# Minibinder variants against the bacterial glycine cleavage system H protein

The target is the bacterial glycine cleavage system H protein.

Target sequence: MSAVPENLKYSEDHEWVKIEDNVAIIGITMHAAESLGDIVYIDVDSLGKDLKQFEKFGEIESVKAVSDLFVPVSGKVVEINEELTNNPEYVNEDCYEKGWIIKLEVENSNDLEKLLGSSDYEKII

Starting binder sequence: MEARFRKTYLKIAKIAERMGEFEKVRKLKPMFERGYKELAAAPEGEKKRVVKRHIKSLIRFFRQ

All structures are predicted, and each outcome is a computed judgment of the modelled interface, not a measurement.

## Round 1: R63->Y

The starting design is our first reference. Its R63, on helix 3, forms a salt bridge with target E61, hydrogen-bonds to the backbone of target S62 and A65, and lies against K64 and A65 in the same loop. With tyrosine here, the design ranks worse and cannot be placed on the target with confidence. A neutral ring probably cannot stand in for a guanidinium group that supplies both charge and several hydrogen-bond donors.

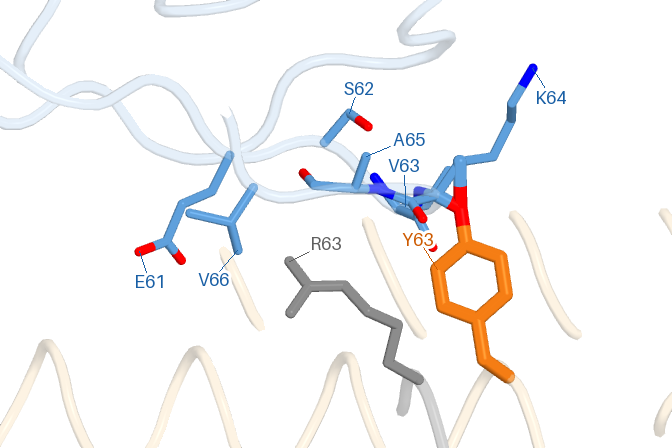
Binder R63->Y, with the old side chain in gray, the new one in orange, and target E61, S62, V63, K64, A65 and V66 in blue. Only one of the repeated predictions is pictured each time, with dashes for its possible hydrogen bonds; some don't hold up in repeat predictions, and the text doesn't count them.

## Round 2: R63->V

Valine now replaces the same arginine, which links the binder to target E61 and the adjoining loop. Predicted affinity is lower, and no reliable binding geometry emerges. Valine is short and nonpolar, so it presumably leaves both the carboxylate and the loop backbone without a partner.

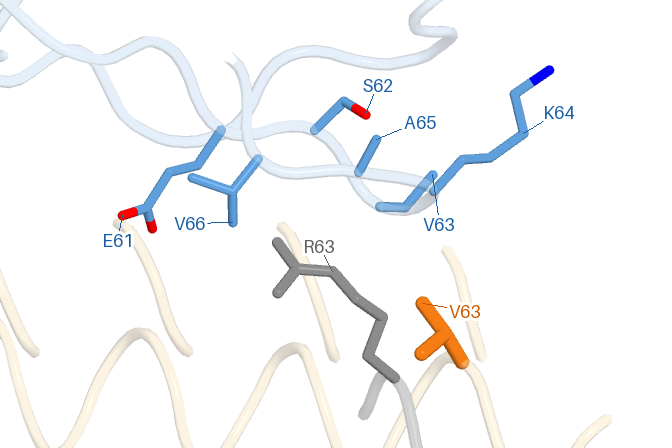
Binder R63->V beside target residues E61 through V66.

## Round 3: I59->F

Binder I59, one turn earlier on helix 3, rests against target V40 and E61, both strand residues. Phenylalanine is predicted to impair binding. The arrangement of the complex becomes uncertain, so I can only infer that the ring, though hydrophobic, is the wrong size or shape for this spot.

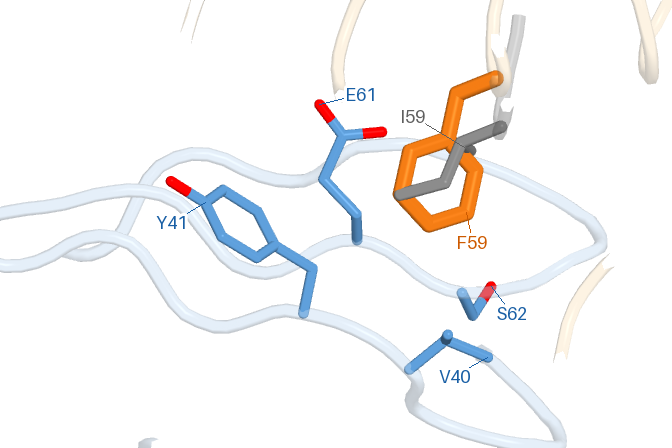
Binder I59->F with target V40, Y41, E61 and S62.

## Round 4: R18->K

On helix 1, binder R18 only grazes target D38. Replacing it with lysine leaves the ranking essentially unchanged, and the reference keeps arginine. The lysine finds no lasting contact, but it preserves the charge and there seems to be little direct interaction to lose.

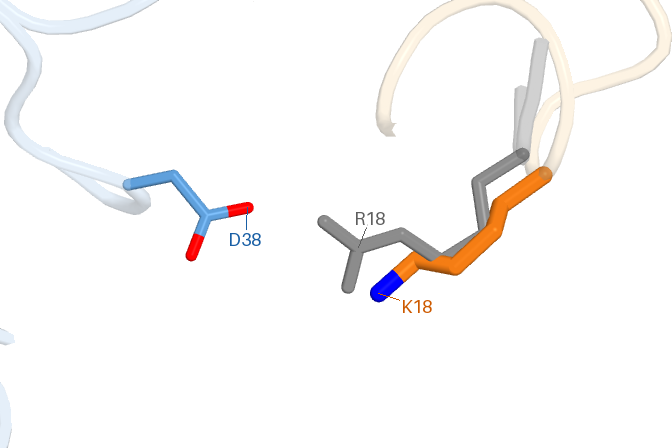
Binder R18->K near target D38.

## Round 5: F62->R

Binder F62, on helix 3, leans on the target's loop residue V63. Arginine in its place is computed to be unfavorable, and the model settles on no trustworthy complex. A long, charged side chain is probably a poor neighbor for the valine's methyl groups.

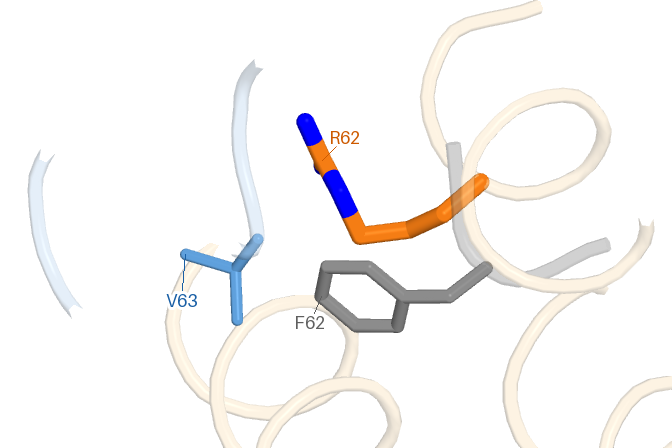
Binder F62->R next to target V63.

## Round 6: I15->K

Binder I15, on helix 1, sits against target D38 and V63. The lysine variant ranks worse, and its position on the target is unresolved. Lysine could in principle pair with the aspartate, but the branched hydrocarbon surface that isoleucine offers the valine appears to matter more.

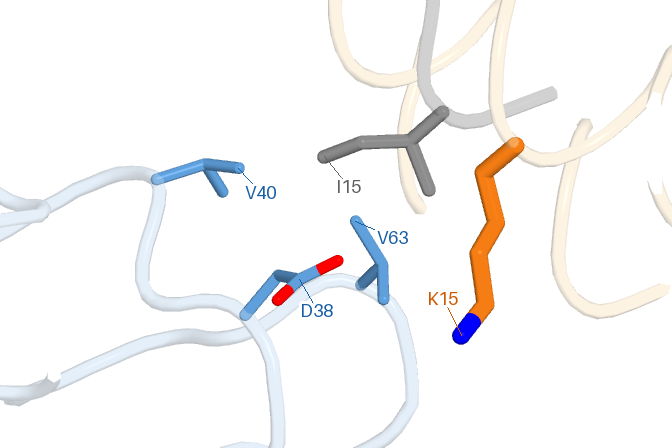
Binder I15->K with target D38, V40 and V63.

## Round 7: F62->A

This replacement trims binder F62, whose side chain contacts target V63, to a methyl group. Predicted affinity is much higher, and the variant becomes the reference.

A62 still touches target V63, while the neighboring binder R63 rearranges its contacts. It gains a hydrogen bond to the backbone of target V63, and gives up its hydrogen bond to target A65 along with its packing against K64 and A65. My reading is that the ring crowds the target loop, whereas alanine lets the helix seat comfortably and keeps a nonpolar contact.

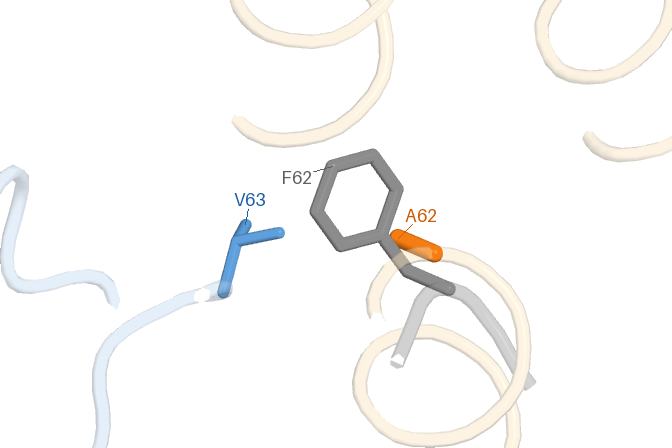
Binder F62->A next to target V63.

## Round 8: R4->F

Near the start of helix 1, binder R4 lies against target Y41 and T85 without forming a salt bridge. Phenylalanine is predicted to improve binding and joins A62 in the reference. The ring meets the same two residues; elsewhere, binder K52 gains packing against target D43, and binder R63 against target A65. The site seems to call for packing surface, which a ring provides without the cost of partly desolvating a charge.

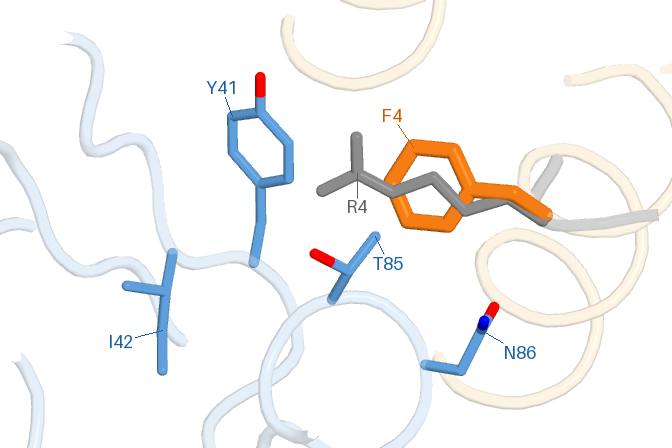
Binder R4->F among target Y41, I42, T85 and N86.

## Round 9: K56->R

Binder K56, on helix 3, makes salt bridges to both E59 and E61 of the target. With arginine, the design ranks worse than the reference. R56 pairs with E61 alone, which suggests that charge is not enough: lysine's compact ammonium group may fit between the glutamates in a way the flat guanidinium cannot.

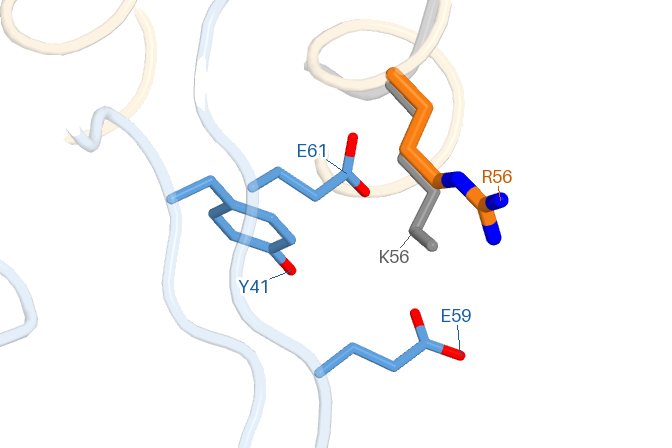
Binder K56->R with target Y41, E59 and E61.

## Round 10: I59->H

In the current reference, binder I59 nestles against target V40, Y41 and E61. Histidine here is computed to be strongly unfavorable, and no dependable placement is found. Like phenylalanine, it puts a flat ring where a branched aliphatic group sits, and its polarity probably suits target V40 poorly as well.

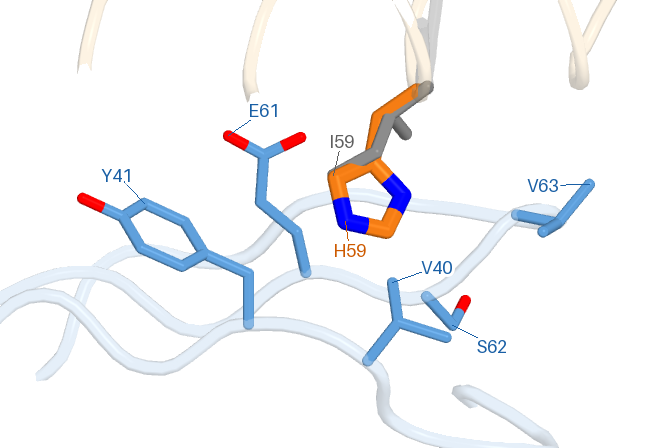
Binder I59->H, overlaid on the reference's pose, with target V40, Y41, E61, S62 and V63.

## Round 11: A62->G

Glycine removes the methyl group of binder A62, which in this reference just brushes target V63. Predicted affinity is far lower.

G62 has no persistent contact, and the changes reach helix 1. Binder K11 loses its salt bridge to target E89 and its hydrogen bond to the N86 backbone, while binder K7 picks up E89. Binder F4 moves from target T85 to N86 and P88. So light a contact hardly explains so large an effect; glycine's flexibility may loosen the end of helix 3 and let the whole binder shift.

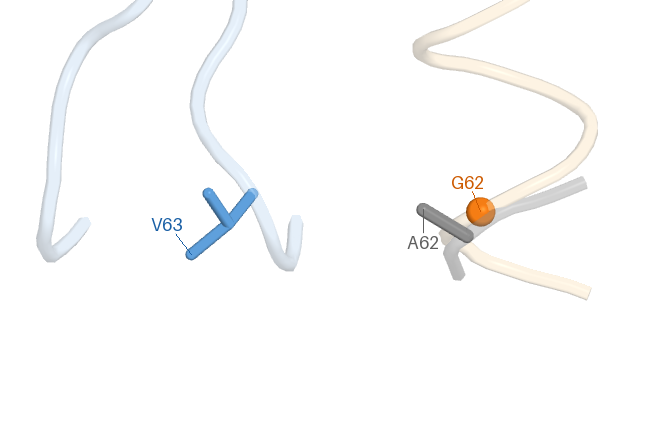
Binder A62->G next to target V63.

## Round 12: R18->M

Binder R18 now forms a salt bridge with target D38, and methionine offers a long side chain without the charge. The replacement is predicted to impair binding. M18 makes no sustained contact with the target, so the lost ion pair is the likely cause.

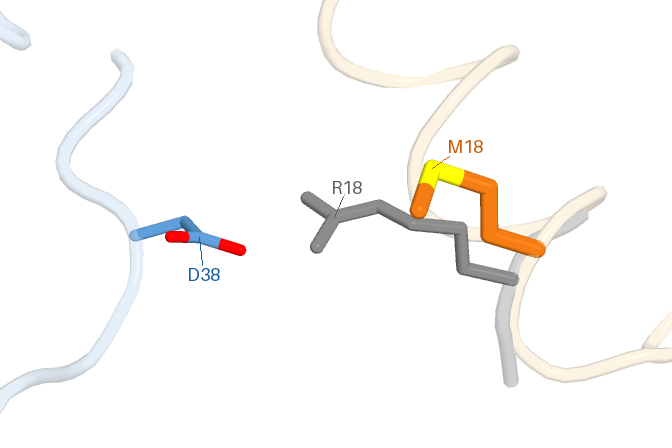
Binder R18->M near target D38.

## Round 13: R63->V

Valine is tried again at binder position 63, this time alongside F4 and A62. The arginine it replaces pairs with target E61, hydrogen-bonds to the backbone of target S62 and V63, and rests on target V63 and A65. The variant ranks much worse, with no convincing docked arrangement. The arginine's reach and polar contacts appear to matter whichever residue precedes it, phenylalanine or alanine.

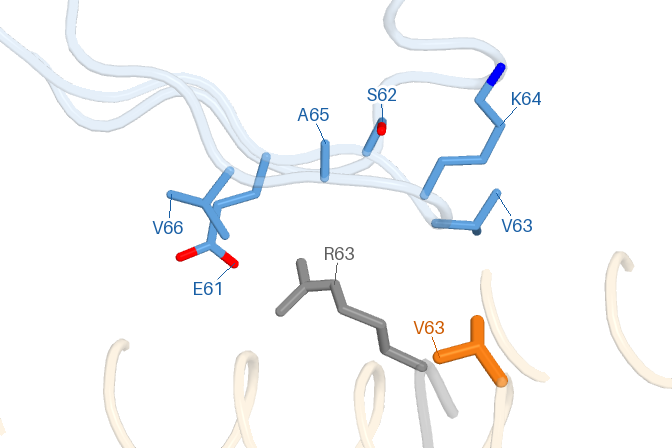
Binder R63->V with target E61, S62, V63, K64, A65 and V66.

## Round 14: A16->L

Binder A16, on helix 1, has no regular contact with the target. Leucine is computed to be favorable and is carried into the reference. L16 reaches target V63 only glancingly, which does not really account for the gain. It may also stabilize the helix or fill space within the binder, though that is conjecture.

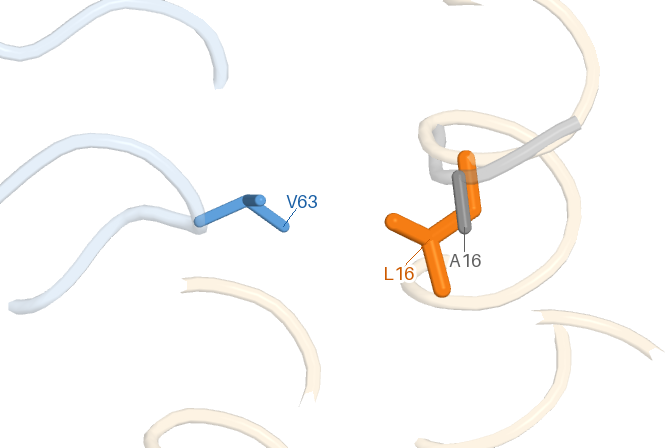
Binder A16->L near target V63.

## Round 15: F4->Y

Tyrosine adds a hydroxyl to binder F4, the ring lying against target Y41 and T85. Predicted affinity is about the same, so F4 stays. Y4 keeps the contact with T85 but not Y41, and binder K7 no longer packs against target N86. The position seems to tolerate some variation in how its ring sits.

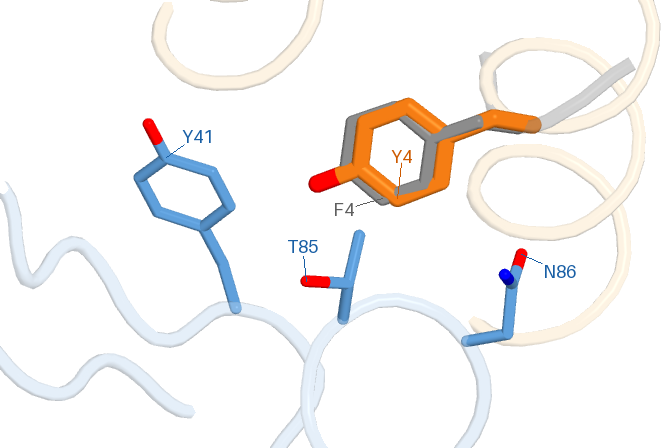
Binder F4->Y with target Y41, T85 and N86.

## Round 16: F4->H

Histidine puts a smaller, more polar ring where binder F4 meets target Y41 and T85. This variant ranks about level with the reference, which again keeps F4. H4 touches target T85 and hydrogen-bonds to its backbone, but leaves Y41, while binder K7 loses its hydrogen bond to the backbone of target N86. The gain and losses plausibly cancel.

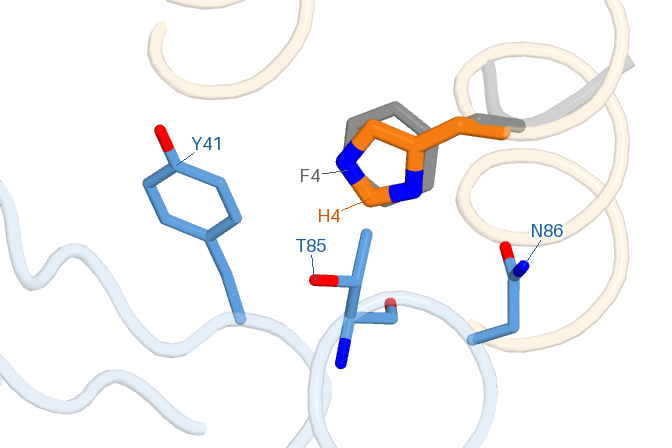
Binder F4->H with target Y41, T85 and N86.

## Round 17: R18->K

Lysine again replaces binder R18, now with the arginine engaged in a salt bridge to target D38. Predicted binding hardly changes, and R18 is retained. K18 forms the same bridge. Taken with the methionine result, this suggests that positive charge matters more here than the group carrying it.

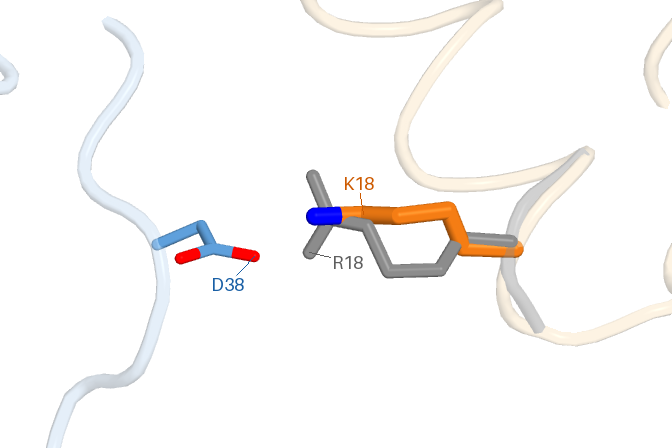
Binder R18->K beside target D38.

## The best design and what the target favors

The best design of the series carries R4->F/A16->L/F62->A. It ranks far better than the start, and its interface is predicted with confidence.

Final binder sequence: MEAFFRKTYLKIAKILERMGEFEKVRKLKPMFERGYKELAAAPEGEKKRVVKRHIKSLIRFARQ

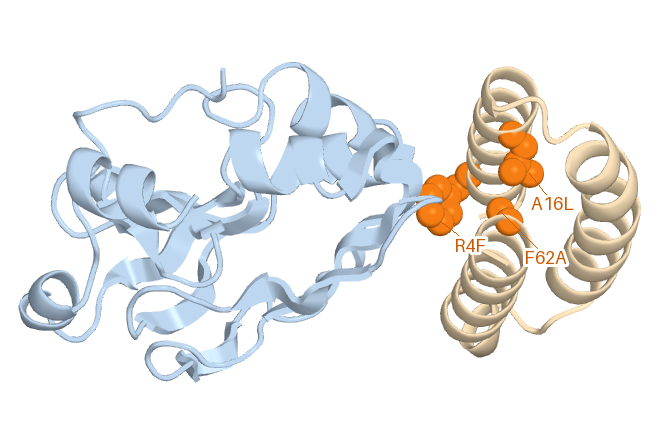
The whole final complex, with the target in pale blue, the binder in pale orange and the side chains that differ from the start as orange spheres.

The predictions favor a nonpolar center, with binder I12, I15, I55 and I59 covering target V40, Y41 and V63. Isoleucine outranks the alternatives tried at 15 and 59, while the roles of I12 and I55 rest on modelled contacts alone. Around this center, the preferred binder residues are a small, helix-friendly alanine at 62, leucine at 16, and a ring at 4, where phenylalanine, tyrosine and histidine fare alike.

Positive side chains meet the surrounding acidic groups. The predictions favor arginine at binder position 63 for target E61 and the loop backbone, lysine at 56 to span target E59 and E61, and either one at 18 for target D38. Binder K11, K48 and K52 pair with target E89, D45 and D43 respectively, and binder K7 hydrogen-bonds to the backbone of target N86, though no replacement tests these.

On the binder, the computed rankings argue against tyrosine or valine at 63, rings at 59, lysine at 15, arginine at 56 and loss of the charge at 18. At 62 they disfavor both bulky side chains and glycine.